A cysteine, set in a strand between a glutamate and a tyrosine, is the landmark of this binding site. It belongs to a secretion system C-terminal sorting domain-containing protein from Crocinitomicaceae bacterium, of which the sequence here may be a single domain.

The target: MSRIFLSSILMFLSLSVQAQFFVTPTDSIHETIYADSTISIFQIDLINETTDSLNLTWKLIEEEVVEGWDYNLCDLGECYVGVPNSSEMQTFSSGEAGFLKMLVNPLSIEGYGFWHFWVYPTGDEDNFVNLYFSVIASRTDGVLDVERETLVYPNPASNQIFISTNDLQSVQLFSLNGSLISELKSQSGVFDISAYQTGIYFLVLQNASGISTRKLVIK

The starting design, a helical minibinder of 94 residues: MTKEELRKINKEVQEIIFKYVKDGTFEEILEEVKKFLKEKGIPEDEKEFIKLMIIAEIILYGLLDFDGKNKEKFAKSLIKMGDEKLEKWLKEEE

A model of the two together, with the target as the first chain:
Amino acid sequence: MSRIFLSSILMFLSLSVQAQFFVTPTDSIHETIYADSTISIFQIDLINETTDSLNLTWKLIEEEVVEGWDYNLCDLGECYVGVPNSSEMQTFSSGEAGFLKMLVNPLSIEGYGFWHFWVYPTGDEDNFVNLYFSVIASRTDGVLDVERETLVYPNPASNQIFISTNDLQSVQLFSLNGSLISELKSQSGVFDISAYQTGIYFLVLQNASGISTRKLVIK
Amino acid sequence: MTKEELRKINKEVQEIIFKYVKDGTFEEILEEVKKFLKEKGIPEDEKEFIKLMIIAEIILYGLLDFDGKNKEKFAKSLIKMGDEKLEKWLKEEE
């Protein structure tokens, strides 16, 4: 029996053990709401796929919300004013779900909210998954225009951005001087900008409709 | 209206929610809260009405949606969160 065969068996077993919970319906919520709407609720469930009880911790990695919005995070166990830095959920049984739930009230203020979390088995931070909540609020009389616009958010941003547009072909990052810095690549719909210094930049976006330019502030 | 009066009204709203949450719908209970606020002389277009209704909505949604164990601890968390939201708003006003 070869060392390759034993290593393949161990690798399959290790990968199976690492999948302790299932993220549903998605790891990244992107929603547009009316700025005049009442409370809007966005939920990501974390289904325990082990045969044992599961305890999860979440950690806020990045938050960018337009001033004046009212919002709350609830998990399996507590609801918070805004979003704290981290918390541990209640323990839940095999086949049951933990969750992160964002409750958002834009209070007639157009803009966006963006939250990036790590979620991991308590005590095992290196085994995290990324969760994202992205919410755009528009006034009722302007909501239809959102479908036609290319949106870049959050802005300002620290580590990551989303670009909402159809058939995005390329994303180029330029300095204020007009020099090309890099072509950005998507990973799971997210563009990593963590390598760039604080400053004002331009994005040049090419999609099926043509070329557009957006100002990006990296903080 | 004084901050102490608003704290008392917020507590009374919580009492309305807990009184009816076993038998009422989300909409029925919120209508009772609205009626109570109007009877207290707070019209729907005042900022106090809007803030108190936001707190009430979050508490009520949490109570109706929660299906985990330790329901009493979760209810206490909702009350604490609601009190904290009111205090944050009152600090921002002055």

All structures and binding outcomes here are computed, and none is measured. Each design is made from the running best and compared with it, and every replacement is in the binder.

What happens with Y61F and D65Q together? In the binder's third helix, Y61 rests against target I41 and K101, and D65 forms a salt bridge with K101. The design ranks far worse than the start, and its placement on the target is uncertain. Losing the charge that pairs with K101 is a plausible cause, though the tyrosine's hydroxyl goes at the same time.

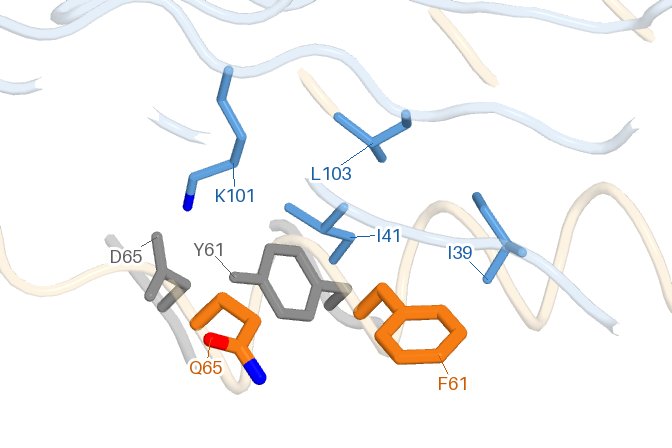
Y61F and D65Q near target I41 and K101, with old side chains gray, new ones orange and target residues blue. In every panel, a dashed line is a polar contact in that particular model; the text counts only contacts that most of the models share.

How do the loop replacements K69Q and N70D fare? Both original residues only graze target Q90. The pair scores above the start and becomes the running best. Q69 hydrogen-bonds to target S93 and E96, while binder D70 remains marginal. The added bonds may help, as may a more negative loop, but the two replacements cannot be judged separately.

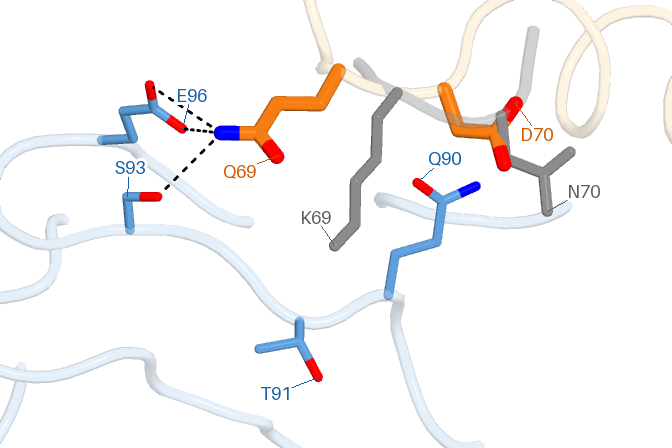
K69Q and N70D beside target Q90, S93 and E96.

What does F74Q do in the fourth helix? The binder's phenylalanine lies against target G77, E78 and C79. The design ranks about the same, so F74 stays. Glutamine only brushes those residues, while binder K85 gains contact with target V81. In this pose the ring appears to contribute little that cannot be made up elsewhere.

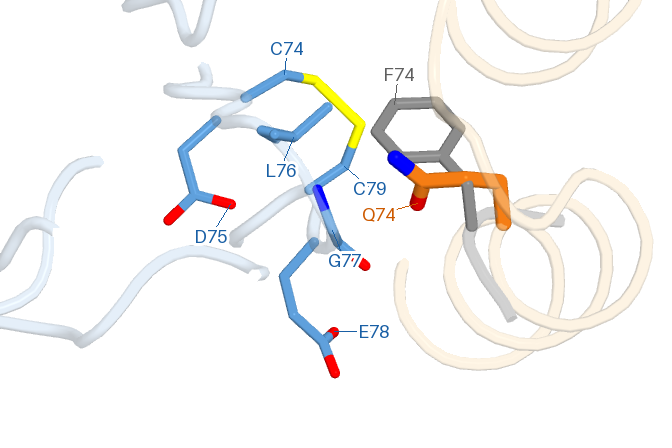
F74Q beside target G77, E78 and C79.

Further along that helix, what comes of L78M with E84S? Binder L78 touches target C79, and E84 skims V81. The calculation disfavors the pair. Both new residues keep similar contacts, but binder S77 loses its hydrogen bond to the backbone of C79. The flexible methionine may seat the helix differently, although the serine could also be responsible.

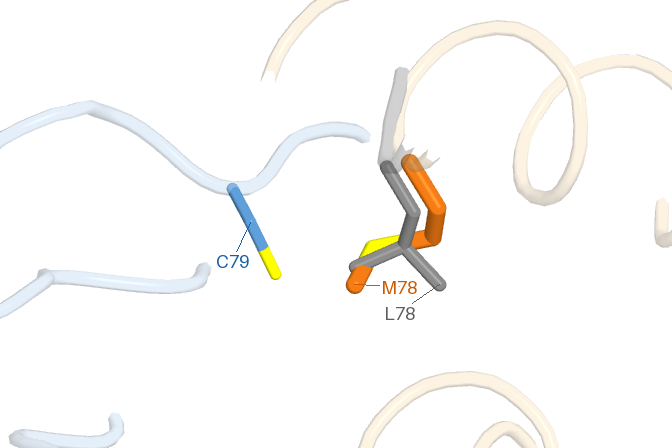
L78M next to target C79.

What follows from I54V and E57G in the third helix? I54 is in light contact with target D70, N105 and L107, and E57 with I39. This design scores far below the running best and has no reliable placement. Such faint contacts hardly explain the drop. Glycine may destabilize the helix, and valine also suits helices rather poorly.

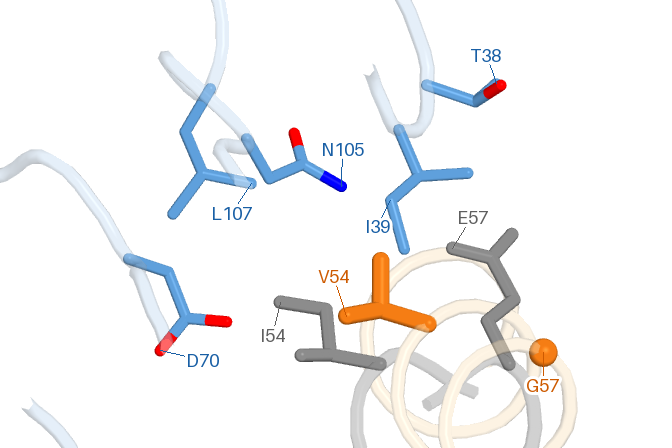
I54V and E57G near target I39, D70, N105 and L107.

What is the effect of Y61K alone? In the running best, the tyrosine leans on target I41. The design ranks far better, and K61 is carried forward. The lysine lies along both I39 and I41, its hydrocarbon stem being well suited to isoleucines. Binder F26 now reaches target T38, E57 hydrogen-bonds to N105, and I58 moves from N72 and L103 to I39. Removing the bulky ring probably lets the binder settle toward the loop holding T38 and I39.

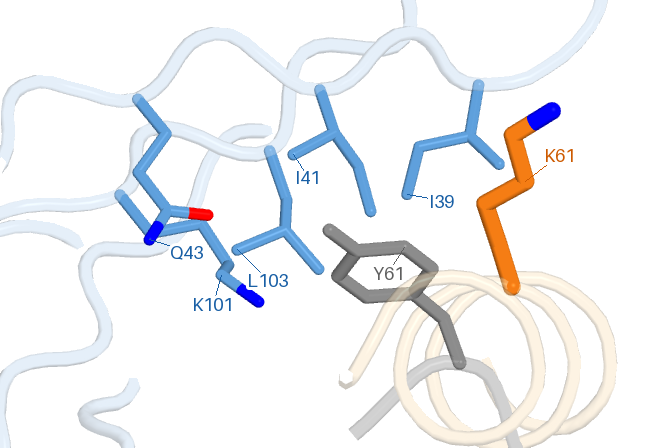
Y61K with target I39, I41 and K101.

What about D65N? The aspartate touches target I41 and makes the salt bridge with K101. The calculation strongly disfavors this design and cannot place it with confidence. Asparagine is nearly the same size and shape but neutral, so the negative charge is the likely requirement.

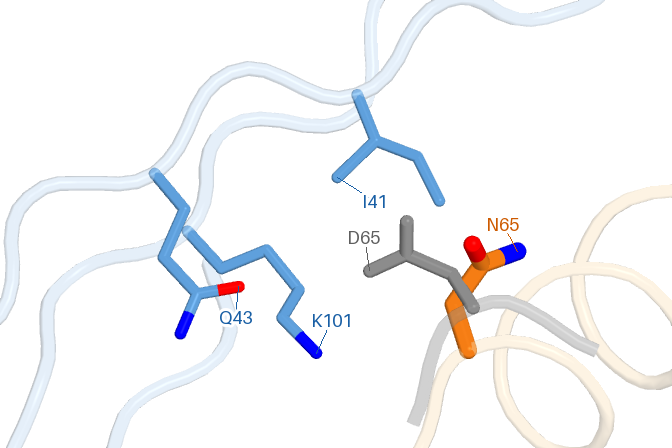
D65N facing target I41 and K101.

How does a design with E57F, F74L and K80Q compare? Binder E57 hydrogen-bonds to target N105, F74 now nestles against target C74, C79 and F99, and K80 forms a salt bridge with target E78. It ranks far worse, with no dependable binding pose. Polar pairings and an aromatic ring are removed together, so no single loss can be blamed.

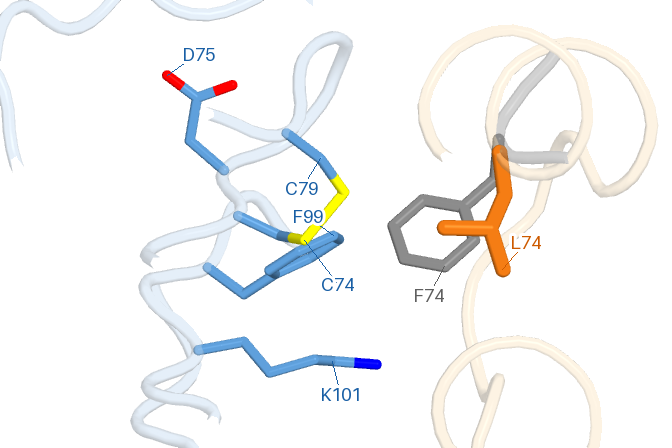
F74L, with the variant laid onto the earlier design's pose, near target C74, C79 and F99.

What results from F26S, I58M and S77R? F26, in the second helix, meets target T38, and I58 meets I39. S77 sits against target E78 and hydrogen-bonds to the backbone of C79. The design scores far below the running best. S26 loses touch with the target, while M58 spreads to D70, N72 and L103, and R77 bonds to Q90 and the backbone of L76 and G77. However, the E57 bond to N105 and the K61 contact with I41 disappear. The longer side chains may gain their contacts by displacing the binder.

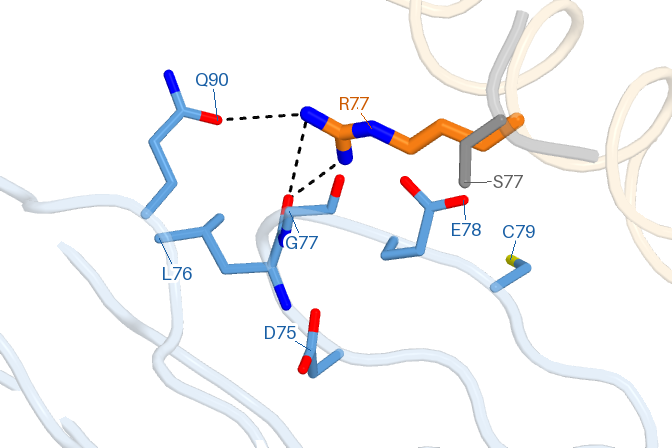
S77R near target L76, G77, E78, C79 and Q90.

And F26K with S77T? Again the starting points are F26 against target T38, and S77 against E78 and the backbone of C79. The design is heavily disfavored by the calculation, and its pose is unresolved. Threonine keeps a hydroxyl, but its extra methyl may crowd a close approach. Lysine may equally be a poor substitute for the ring at 26.

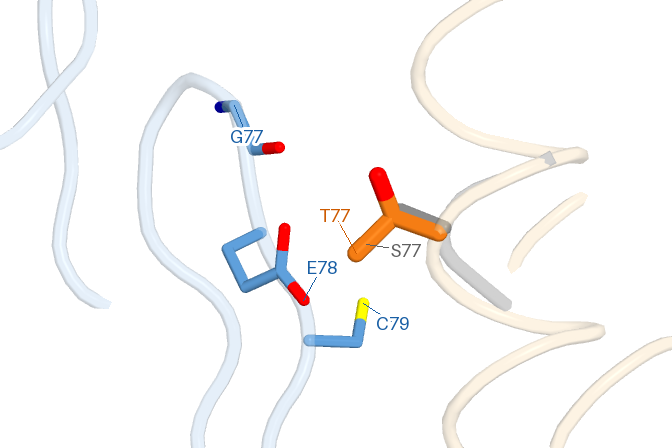
S77T, with the variant laid onto the earlier design's pose, beside target G77, E78 and C79.

How does D65S compare with the aspartate, which touches target I41 and pairs with K101? It ranks far worse. Serine still reaches K101 through side-chain and backbone hydrogen bonds, but the salt bridge is gone, as are the contacts of binder K73 with Q90 and K85 with N72. Together with the asparagine result, this suggests that neutral hydrogen bonding cannot stand in for the charge.

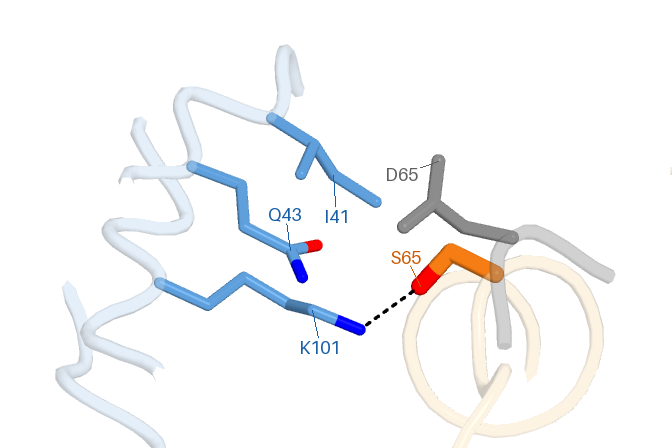
D65S with target I41 and K101.

What do I54E and K73E bring? I54 now rests on target D70 and L107, and K73, in the fourth helix, touches and hydrogen-bonds to Q90. The design falls far below the running best in score. E54 still meets L107 but puts a negative charge close to target D70, and E73 makes no lasting contact. Repulsion and the lost bond are both reasonable explanations.

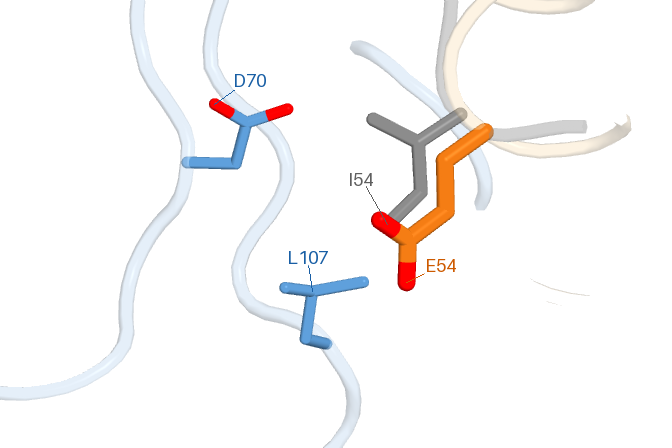
I54E beside target D70 and L107.

What happens with K85M, late in the fourth helix? The lysine forms a salt bridge with target D70, hydrogen-bonds to N72, and lies against N72 and V81. The calculation disfavors the replacement by a wide margin and finds no trustworthy pose. Methionine offers a similarly long chain without the charged tip, which points to the pairing with D70 and N72 as what matters.

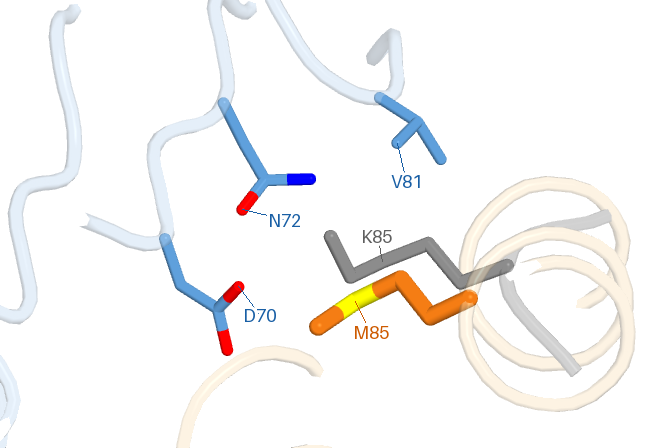
K85M near target D70, N72 and V81.

Where do F66R and E84D lead? Loop residue F66 just grazes target F99 and K101, and E84 grazes V81. The design ranks far worse. R66 holds no stable contact and D84 stays peripheral, while the binder loses its links from F26 to T38, E57 to N105 and K73 to Q90. These scattered losses suggest a shift of the whole binder, perhaps because F66 supports its fold or because aspartate weakens the helix.

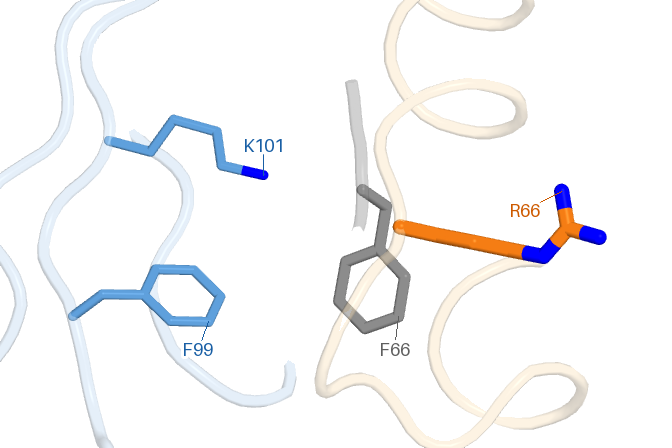
F66R near target F99 and K101.

What is the result of V21I, E48I and Q69S? V21 in the first helix and E48 in the third have no regular contact with the target, and Q69 by now only brushes E96. The design scores above the running best, and all three replacements are kept. None of the new residues holds on to the target, yet binder E57 gains contact with T38 and I39 and a hydrogen bond to the I39 backbone. The benefit is presumably indirect and cannot be assigned to one replacement.

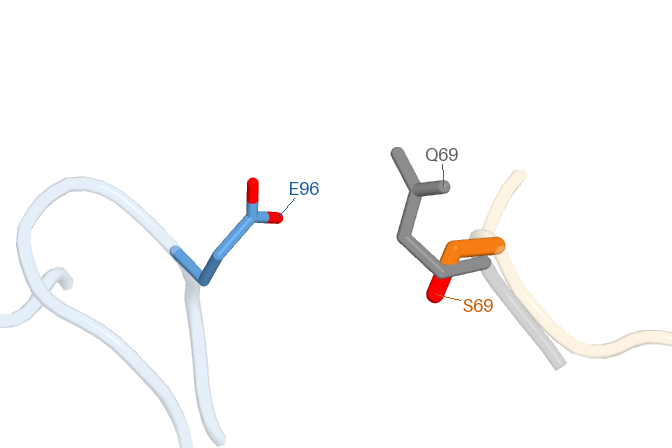
Q69S with target E96.

What does T2S do at the binder's N terminus? The threonine makes no persistent contact with the target. The ranking is essentially unchanged, and T2 is retained. Serine makes none either, as expected of a conservative replacement away from the interface.

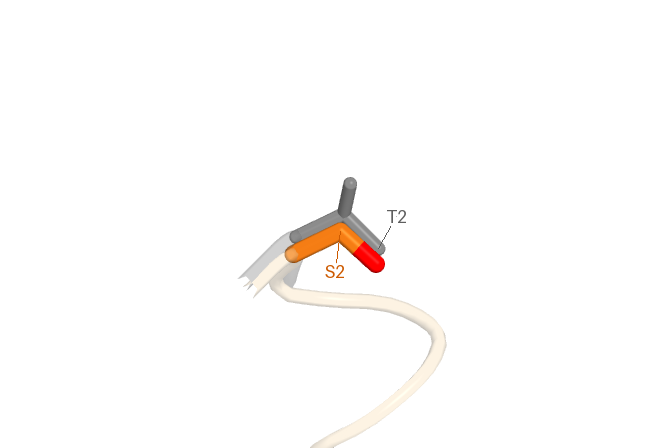
T2S, with no target residue close enough to be drawn.

How do G62A and F66Y fare together? G62, in the third helix, lightly touches target I41, and F66 lightly touches K101. The pair is strongly disfavored by the calculation. A62 skims I41 and L103, and Y66 settles against F99, but E57 loses its hold on T38 and I39. Even a little added bulk at either position may tilt the helix away from that loop.

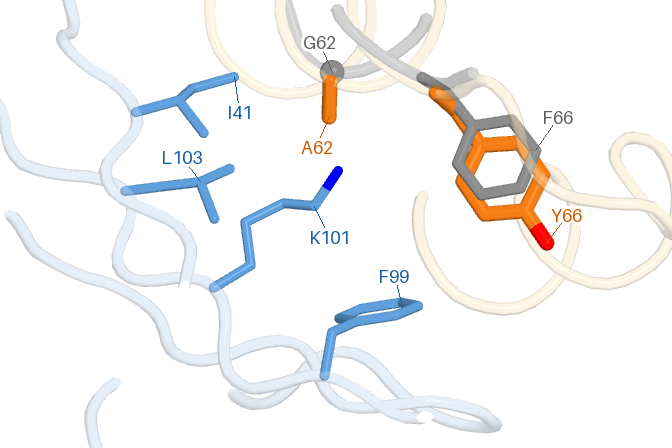
G62A and F66Y near target I41, F99, K101 and L103.

What comes of I58L with K85M? I58 sits against target I39, while K85 pairs with target D70, bonds to N72 and touches V81. The design ranks far worse and cannot be placed reliably. K85M alone already produces a large drop, so this says little about leucine at 58.

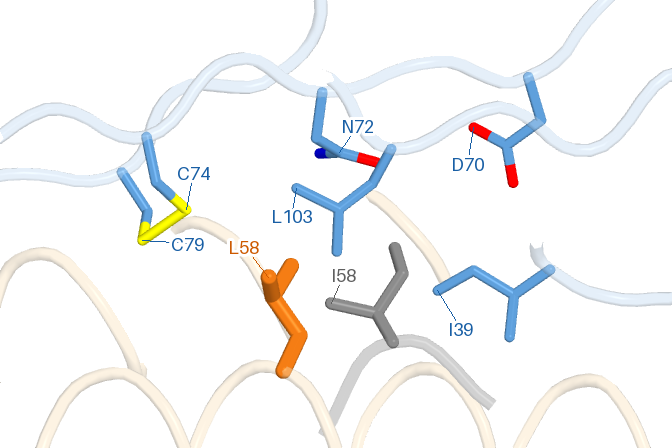
I58L near target I39, D70, N72 and L103.

The best design overall carries V21I, E48I, Y61K, K69S and N70D. It ranks far better than the start, and its interface is predicted with confidence.

Its sequence: MTKEELRKINKEVQEIIFKYIKDGTFEEILEEVKKFLKEKGIPEDEKIFIKLMIIAEIILKGLLDFDGSDKEKFAKSLIKMGDEKLEKWLKEEE

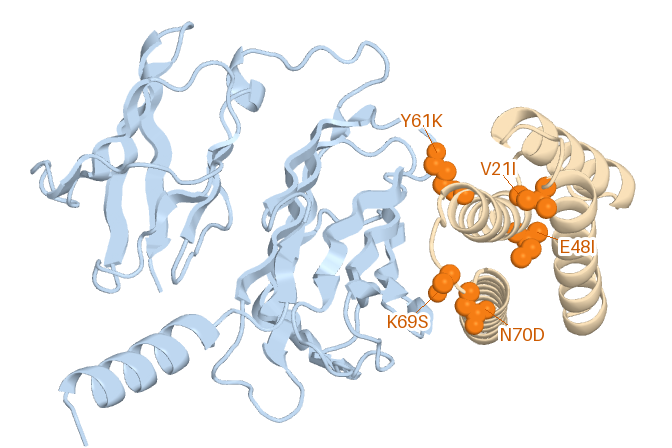
The final complex, with the target pale blue, the binder pale orange and side chains that differ from the start as orange spheres.

What, then, does this target want from a binder? The predictions favor two helices held by complementary charges: an aspartate at binder position 65 facing target K101, and a lysine at 85 facing target D70 and N72. At 61 they much prefer lysine to tyrosine, lying across target I39 and I41. Around it, the modelled interface uses hydrophobic F26, I54 and I58 against target T38, L107 and I39, with E57 bonding to N105 and the I39 backbone.

At the landmark C79, the favored design has a small serine at 77 bonding to the backbone, with binder F74, L78 and M81 gathered around the cysteine. Binder K73 and K80 add polar links to target Q90 and E78. The evidence for these positions is softer, since most are varied only in combination, M81 is never varied, and F74 tolerates glutamine in an earlier pose.

The calculations argue most clearly against neutral side chains at 65 or 85. More tentatively, they disfavor an acid at 54 beside target D70, glycine in the helix at 57, and extra bulk at 62, 66 or 77. New contacts at one spot are not enough when the binder loses its predicted fit elsewhere.